# Mutating an antibody Fv against a bacterial metal-binding protein

A surface built largely from loops of methionine, cysteine, glycine and proline offers a binder few charges to pair with. Recognition has to rely on fitting nonpolar side chains closely and finding hydrogen-bond partners among hydroxyls and exposed backbone. This is the problem posed by the site considered here, on a metal-binding protein from Pseudomonadota, whose sequence may represent a single domain.

Target sequence: MKVTILSALFIGLATSSVWAATDATVVDVYKSPTCGCCEKWIDHLKANGFTVRSHNTNNVVEYKSRLGVPPGYGSCHTAEVGGYLVEGHVPAKEIKRLLKEHPRARGLAVPGMPMDSPGMEMGGHKGAYEVFLVNRDGSTRTYAKY

Starting Fv: VH: EVQLVESGGGLVQPGGSLRLSCAASEFTFSFYFMSWVRQAPGKGLEWVSVIYTVRQIYYADSVKGRFTISRDNSKNTLYLQMNSLRAEDTGVYYCARLDGGSLVYWGQGTLVTVSS VL: DIQMTQSPSSLSASVGDRVTITCQASQDISKWLNWYQQKPGKAPKLLIFDATSLQTGVPSRFSASGSGTDFTFTISSLQPEDIATYYCHQHYSFPRTFGQGTRLEIK

Predicted complex (target, then binder):
Amino acid sequence: MKVTILSALFIGLATSSVWAATDATVVDVYKSPTCGCCEKWIDHLKANGFTVRSHNTNNVVEYKSRLGVPPGYGSCHTAEVGGYLVEGHVPAKEIKRLLKEHPRARGLAVPGMPMDSPGMEMGGHKGAYEVFLVNRDGSTRTYAKY
Amino acid sequence: EVQLVESGGGLVQPGGSLRLSCAASEFTFSFYFMSWVRQAPGKGLEWVSVIYTVRQIYYADSVKGRFTISRDNSKNTLYLQMNSLRAEDTGVYYCARLDGGSLVYWGQGTLVTVSS
Amino acid sequence: DIQMTQSPSSLSASVGDRVTITCQASQDISKWLNWYQQKPGKAPKLLIFDATSLQTGVPSRFSASGSGTDFTFTISSLQPEDIATYYCHQHYSFPRTFGQGTRLEIK
Repeated sequence: MKVTILSALFIGLATSSVWAATDATVVDVYKSPTCGCCEKWIDHLKANGFTVRSHNTNNVVEYKSRLGVPPGYGSCHTAEVGGYLVEGHVPAKEIKRLLKEHPRARGLAVPGMPMDSPGMEMGGHKGAYEVFLVNRDGSTRTYAKY
Repeated sequence: EVQLVESGGGLVQPGGSLRLSCAASEFTFSFYFMSWVRQAPGKGLEWVSVIYTVRQIYYADSVKGRFTISRDNSKNTLYLQMNSLRAEDTGVYYCARLDGGSLVYWGQGTLVTVSS
Repeated sequence: DIQMTQSPSSLSASVGDRVTITCQASQDISKWLNWYQQKPGKAPKLLIFDATSLQTGVPSRFSASGSGTDFTFTISSLQPEDIATYYCHQHYSFPRTFGQGTRLEIK
């Protein structure tokens, strides 16, 4: 007769406990020292409960390559949170949804610098943009529309 | 080091067309945003256009509807298609690479002369 | 469109002089203003970004200040190699706009 699988129950609880501890999630942001709009996005994240570690580098591309940013999906900065890629001016709301749902994916991207995205200040101009989920194979699909 | 080399400038008649190219090297072109800036002889700098993505393209009012910015990431090349050219389009055309909102790296420029 | 007005249009100063150039925006542009240097026959070069920040490799004699509508660019001790035209540039909104330029000569 099988012994009681107490270890399986504890394994299940351990995995749940790891993700439930998200009171302050650390975001690592890699950016050029010359990127002022990146700082505005960092402020947006901090205002939404994230702790941010900012890394000025002359070689942001190394991190885009390492984290798997697909061609054409790049922005002025690259970030990592909870093992996920976060490329560009992604709204904090979508990052929170990503971390809660924990999909099998590389992460999220907002390509370019859309004028209505967080950290982009535009004098009266309005623009729509999409948040993309980056699949593990590098393909993308729409995650949210704004 | 980052290199940007413009080409395709020349003499063209008013109403004509011209296509400028900017060959990029020594950086991963597909990850960077690009802009065109022009300068009439003896005059100041004028921003012409920027391309972030194929859906995020902006133009100066003076060129809207006549100029088209584009890029081919497989060829590391930025383009400016200029149609319905006017005398006031005469000048040196620079391509530039952005870091954030800043034009950090510039080519040497290519001269466009629009004259009858 | 945001108009950028530089003063003066040209100026002549001696080596070692303090040089000040101003730029006024037609509306509030926060800190989103850059300063570029263009030497004769050359492409422009970024000196100052986002109103006050010195670009890597730019000598410390260059500085800038301001926010909102009024911006100032300063060379603390003019050098012979500073012969150039200087441009302010707003990157707050589209279309992007440059000031008309300030031509600086050494006396």

All structures and binding outcomes here are computed, not measured. The prefixes H: and L: mark the antibody's heavy and light chains, and unprefixed residues belong to the target. Numbering is sequential along each chain and follows no antibody scheme.

In the starting model, CDR-H1 covers V61, CDR-H2 lies along the loop from P111 to M115, and CDR-L3 reaches M122 and G123. CDR-H3 and the region around CDR-L2 converge on the segment from S32 to G36. Each step mutates the best design so far and is compared with it.

## Step 1: L:F49→I

L:F49→I is a predicted loss for binding. The framework phenylalanine rests against P33 and T34, whereas isoleucine reaches only T34. Nearby, L:Q55 gives up its hydrogen bond to T34 and H:D99 acquires one. A branched side chain may cover this segment less well than a flat ring, or may disturb its polar neighbours. L:F49 stays.

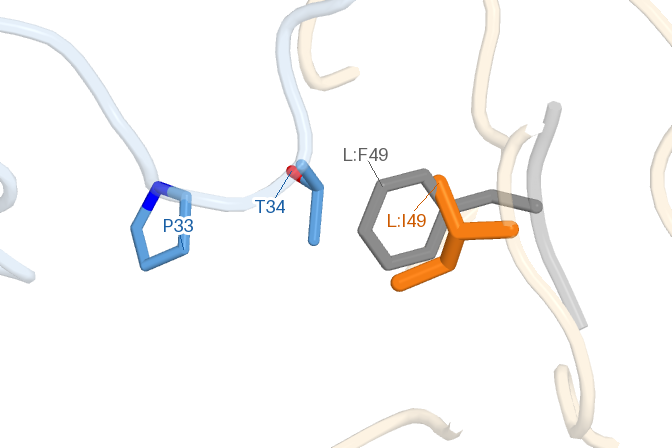
L:F49→I beside P33 and T34, with the old side chain in gray, the new one in orange and target residues in blue. Here and below, any dashes link polar atoms that lie close in one sampled model; the text follows the consensus of the predictions, so the two can differ.

## Step 2: H:T53→D and L:S93→A

Next to the best design so far, the H:T53→D, L:S93→A variant is predicted to bind far worse. H:T53 in CDR-H2 ordinarily sits against P111, and L:S93 in CDR-L3 grazes G123. The variant cannot be placed reliably on the target, so its contacts are unknown. A carboxylate beside a proline ring could be costly to desolvate, but the effects of the two mutations cannot be separated. Neither is kept.

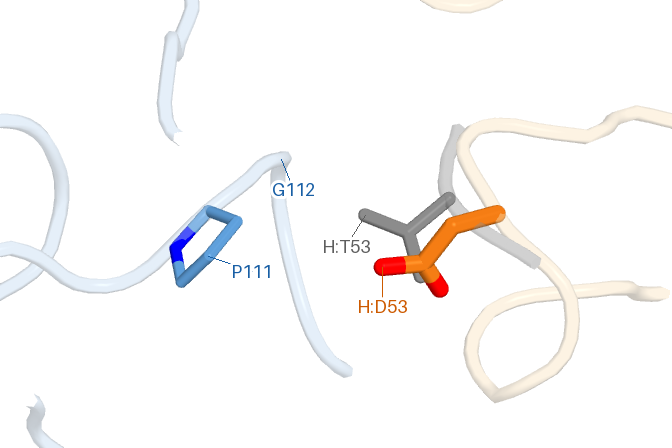
H:T53→D with P111 and G112.

## Step 3: H:R55→K, H:Y58→R and H:S102→Q

With H:R55→K, H:Y58→R and H:S102→Q, computed affinity improves greatly over the best design so far. In CDR-H3, H:S102 only brushes T34, while the longer glutamine lies against it and hydrogen-bonds to its backbone. H:D99 also gains a backbone hydrogen bond with T34, as L:Q55 loses its bond to that residue.

The CDR-H2 mutations both give up contact. H:K55 does not maintain the arginine's salt bridge to E130, and H:R58 only skims M115, against which the tyrosine rested. The new grip on T34 is thus a plausible source of the gain, although no variant tests it alone. All three mutations are carried forward.

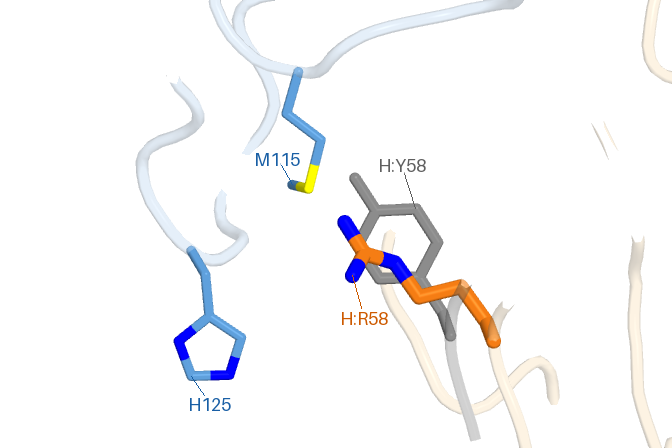
H:Y58→R with M115 and H125.

## Step 4: H:F33→L, H:D99→E and H:V104→I

The combination of H:F33→L, H:D99→E and H:V104→I is a large predicted loss for binding. Before mutation, H:F33 in CDR-H1 spans S75, G112 and M113, H:D99 hydrogen-bonds with S32 and T34, and H:V104 has no lasting contact with the target. No dependable complex emerges for the variant. Removing a ring that bridges two target loops could be responsible, but so could the changes in CDR-H3. The set is discarded.

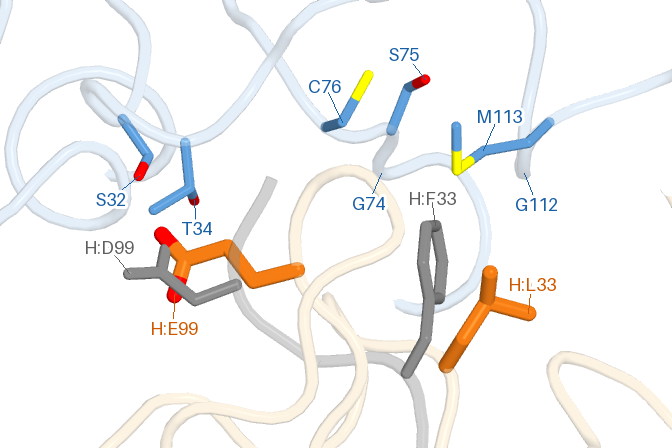
H:F33→L and H:D99→E, with the variant laid onto the earlier design's pose, near S32, T34, S75, G112 and M113.

## Step 5: H:Y52→D and L:S93→I

The H:Y52→D, L:S93→I variant is expected to bind far worse than the best design so far. H:Y52 in CDR-H2 leans on M113, and L:S93 lies at the edge of G123. The variant's position on the target is too uncertain to assign new contacts. Aspartate is a poor chemical substitute for an aromatic ring beside methionine, and isoleucine may crowd the neighbouring CDR-L3 residues, but both explanations are conjecture. Both original residues remain.

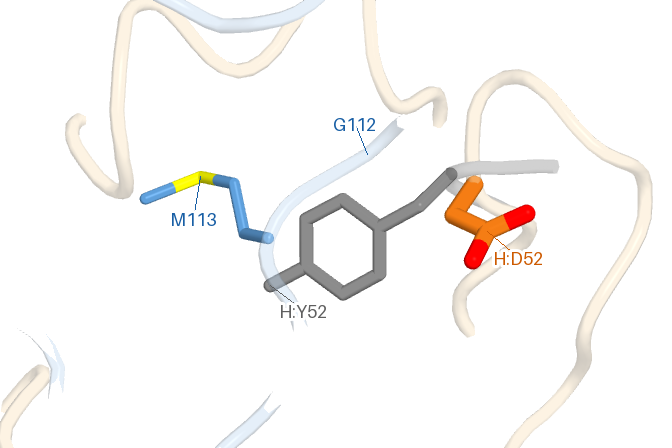
H:Y52→D, with the variant laid onto the earlier design's pose, near G112 and M113.

## Step 6: H:T53→Y and L:S93→H

For H:T53→Y with L:S93→H, modelled affinity declines sharply relative to the best design so far. Rings replace the small hydroxyl-bearing side chains next to P111 and G123, and again no trustworthy binding geometry results. Crowding is possible, but bulk cannot explain the loss with aspartate and alanine in step 2. Threonine, serine or both may instead help to shape their loops. The pair is dropped.

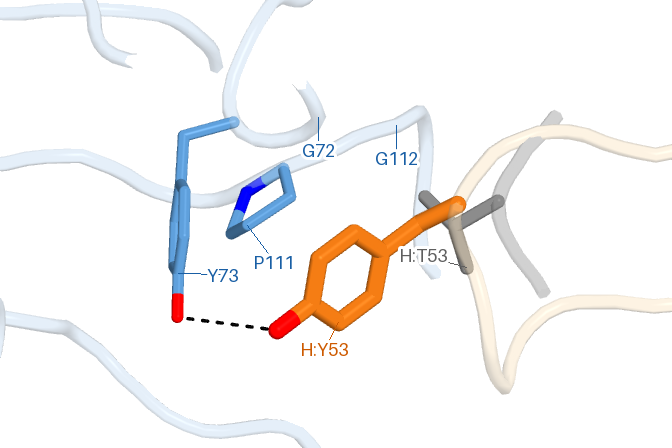
H:T53→Y with G72, Y73, P111 and G112.

## Step 7: H:G101→R and L:Y92→L

Together, H:G101→R and L:Y92→L are predicted to be roughly binding-neutral. In CDR-H3, arginine makes firm contact with M113, which glycine hardly reaches. In CDR-L3, leucine moves to E121, giving up the tyrosine's contacts with M122 and G123 and the hydrogen bond to the G123 backbone. H:D99 exchanges its backbone hydrogen bond with T34 for another bond to the same residue. A gain on one chain may offset a loss on the other, or both effects may be small. The best design so far is unchanged.

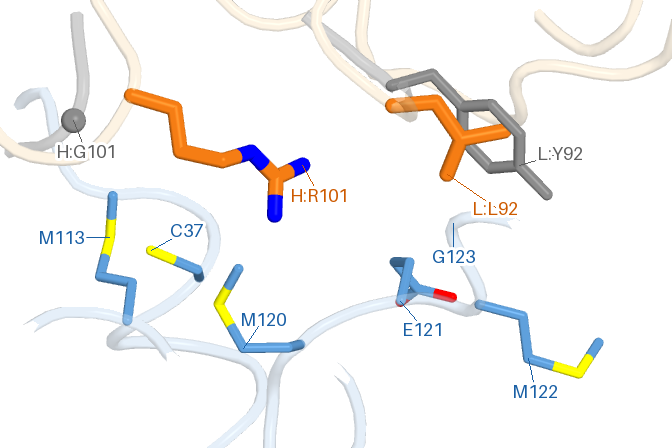
L:Y92→L and H:G101→R with M113, E121, M122 and G123.

## Step 8: H:R58→Y and H:D99→E

Next to the best design so far, the H:R58→Y, H:D99→E variant binds better in the prediction. Glutamate keeps the hydrogen bond to S32 and lies against both S32 and T34, in place of the aspartate's backbone bond with T34. The restored H:Y58 touches M115 only lightly, as the arginine did. Elsewhere, L:Q55 regains its hydrogen bond to T34, L:Y92 makes a backbone-to-backbone bond with G123, and L:F49 slips off P33.

The longer acid may fit the polar network around T34 better, although the return of tyrosine could also contribute. The result suggests that H:E99 alone does not account for the loss in step 4. Both mutations are kept.

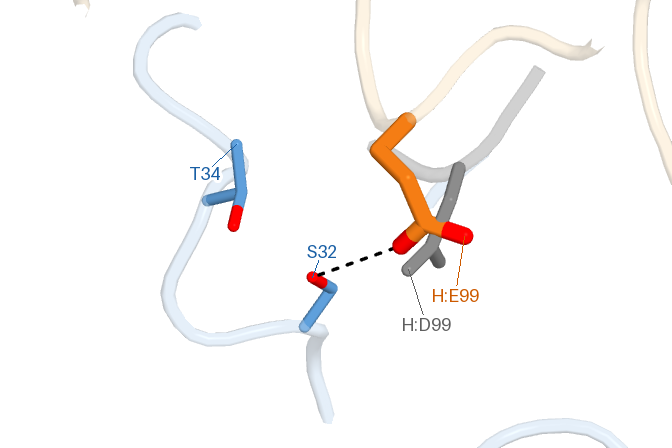
H:D99→E with S32 and T34.

## Step 9: H:G101→L

With H:G101→L, computed affinity improves over the best design so far. Where glycine offers only a faint contact with M113, leucine nestles among C37, M113, M120 and M122. L:F94 also settles against M115. Because this mutation is made alone, the gain can be assigned to it. The likely reason is that leucine fills vacant space among sulfur-containing side chains and buries nonpolar surface without bringing in a charge, as arginine would. H:L101 is carried forward.

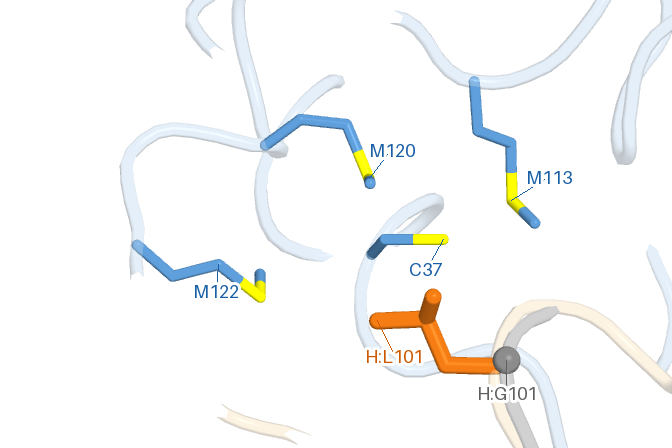
H:G101→L with C37, M113, M120 and M122.

## Step 10: H:F33→L, H:G100→T and L:S93→P

Combining H:F33→L, H:G100→T and L:S93→P gives a large predicted loss for binding. H:L33 retains M113 but no longer reaches S75 or G112. H:T100 presses on C35 and C76, where glycine lightly touched these and also C37 and M113. L:P93 leaves G123 and only grazes M122.

The surroundings shift too. H:Y52 moves from M113 to P111 and G74, hydrogen-bonding to the G74 backbone, while H:Q56 loses its bond to the M113 backbone and H:T28 leaves V61. The new contacts may therefore reflect a displaced interface. H:F33→L is common to this loss and that of step 4, which casts suspicion on it without isolating it. None of the three is kept.

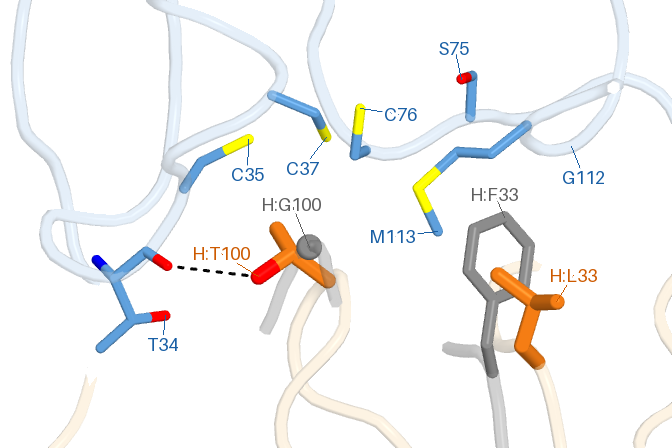
H:G100→T and H:F33→L with C35, S75, C76, G112 and M113.

## Step 11: H:Y32→G and H:L101→F

The H:Y32→G, H:L101→F variant is predicted to bind far worse than the best design so far. Glycine removes the ring that rests on V61 and may also loosen CDR-H1. Phenylalanine meets the same partners as leucine: C37, M113, M120 and M122. However, H:Y58 and L:F94 both lose M115, and L:W32 loses G36. The larger ring might prop the interface apart, or the loss might originate in CDR-H1. H:Y32 and H:L101 remain.

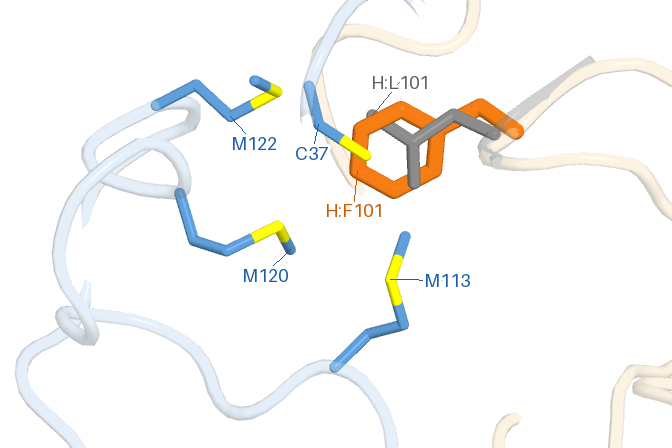
H:L101→F with C37, M113, M120 and M122.

## Step 12: H:T28→F and H:Y52→V

For H:T28→F with H:Y52→V, modelled affinity declines relative to the best design so far. Phenylalanine contacts V61 just as threonine does, and valine keeps M113 while adding G112. The only contact lost is that of H:F31 with V69. These small changes do not readily explain the decline, although valine offers methionine less surface than tyrosine does. Neither mutation is retained.

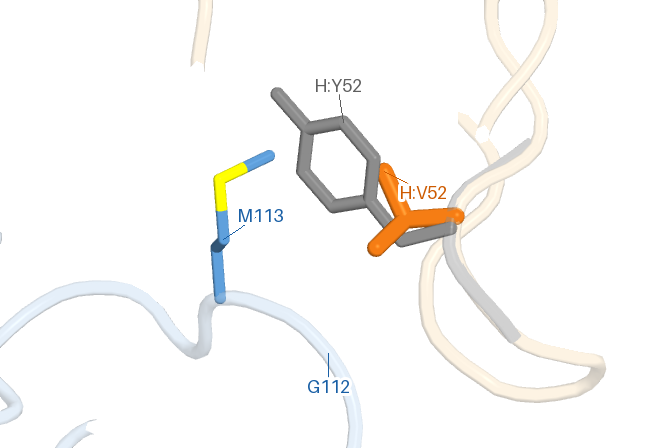
H:Y52→V with G112 and M113.

## Step 13: H:Q102→L and L:F49→Y

The pairing of H:Q102→L with L:F49→Y is a predicted loss for binding. Both new side chains still touch T34, but leucine cannot reproduce the glutamine's hydrogen bond to its backbone. L:Q55 also loses its bond to T34, and H:E99 no longer lies against that residue. Nonpolar contact alone appears insufficient here, though the added tyrosine hydroxyl may share the blame. Both substitutions tried at L:F49 coincide with loss of the L:Q55 bond. The pair is discarded.

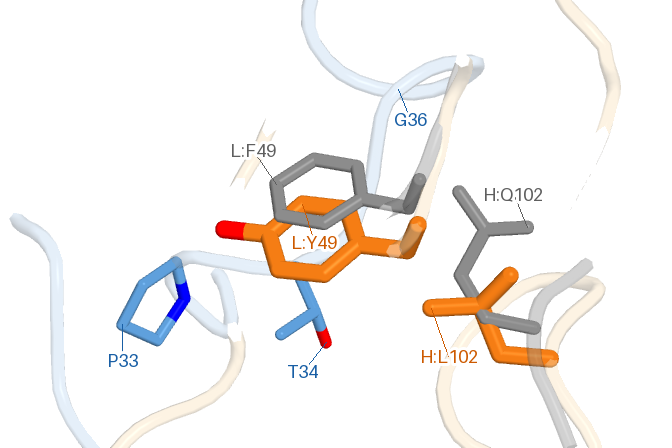
H:Q102→L and L:F49→Y with P33, T34 and G36.

## Step 14: H:F31→I, H:Y58→E and H:L101→W

Next to the best design so far, the variant with H:F31→I, H:Y58→E and H:L101→W is expected to bind far worse. The original residues all make close contacts: H:F31 with V61, K64 and V69, H:Y58 with M115, and H:L101 with C37 and the neighbouring methionines. The variant has no reliably modelled binding mode. Reduced coverage of V61, an acid beside M115 and an oversized ring in the pocket are all possible causes. All three are set aside.

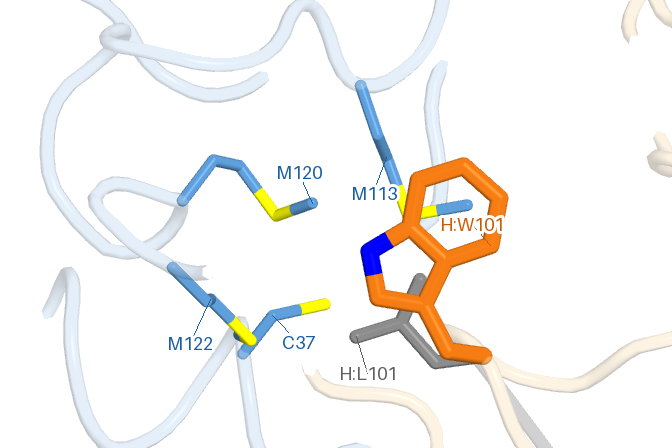
H:L101→W with C37, M113, M120 and M122.

## Step 15: H:Q56→N and L:Y92→N

With H:Q56→N and L:Y92→N, computed affinity falls far below that of the best design so far. H:Q56 in CDR-H2 hydrogen-bonds to the backbones of P111 and M113 and lies along G112 and P114. Asparagine, one methylene shorter, keeps only the M113 bond. L:N92 preserves the backbone-to-backbone bond with G123 but loses the ring's packing against M122 and G123. Both positions give up contact, so the loss cannot be apportioned, and neither mutation is kept.

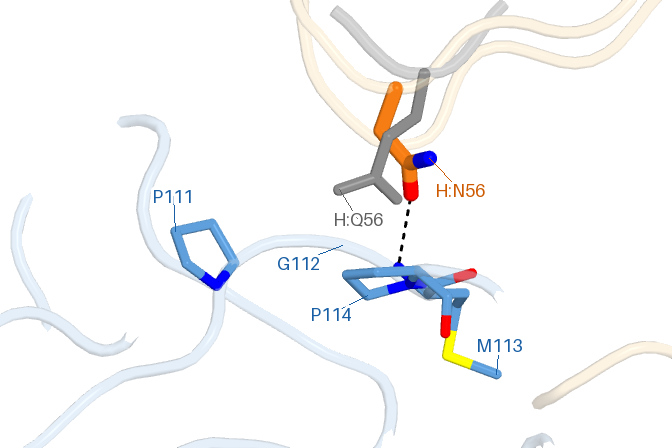
H:Q56→N with P111, G112, M113 and P114.

## The resulting design

The best design overall comes from step 9. It carries H:R55→K, H:D99→E, H:G101→L and H:S102→Q, with H:Y58 restored and the light chain unchanged. Its interface is modelled with confidence, and it is predicted to bind far better than the starting Fv.

Final Fv: VH: EVQLVESGGGLVQPGGSLRLSCAASEFTFSFYFMSWVRQAPGKGLEWVSVIYTVKQIYYADSVKGRFTISRDNSKNTLYLQMNSLRAEDTGVYYCARLEGLQLVYWGQGTLVTVSS VL: DIQMTQSPSSLSASVGDRVTITCQASQDISKWLNWYQQKPGKAPKLLIFDATSLQTGVPSRFSASGSGTDFTFTISSLQPEDIATYYCHQHYSFPRTFGQGTRLEIK

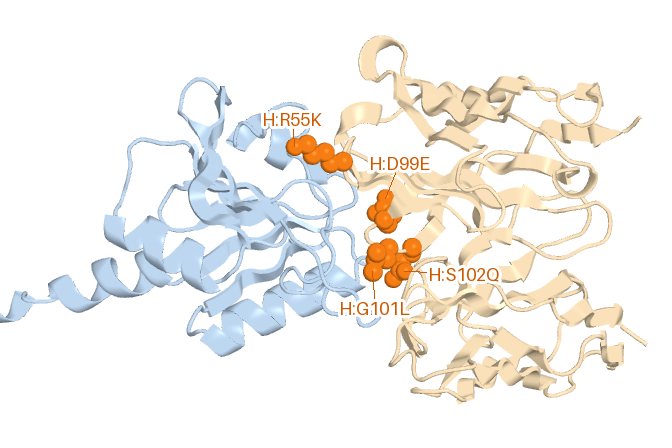
The final complex, with the target in pale blue, the binder in pale orange and the side chains that differ from the start as orange spheres.

## What this target wants from a binder

The predictions favor a medium-sized aliphatic side chain at H:101, where leucine fills the space among C37, M113, M120 and M122. This is the only gain traced to a single mutation. Around S32 and T34, they favor long polar side chains that both pack and hydrogen-bond, as H:E99 and H:Q102 do, with L:Q55 and L:F49 alongside. H:Q56 similarly has the reach to engage the backbone at both P111 and M113.

Aromatic rings carry much of the remaining modelled interface: H:F31 and H:Y32 at V61, H:F33 and H:Y52 at M113, H:Y58 and L:F94 at M115, and L:W32 and L:Y92 at M122. The salt bridge to E130 appears dispensable.

The predictions disfavor acids at H:52, H:53 and H:58, aromatic rings at H:101, removal of the CDR-H1 rings, shortening of H:Q56, and replacement of the small residues H:T53, H:G100 and L:S93. These cautions come from combined mutations and are tentative for any one position. Overall, the favored binder fills the methionine-rich pocket with a modest nonpolar side chain while keeping polar partners for the exposed backbone nearby.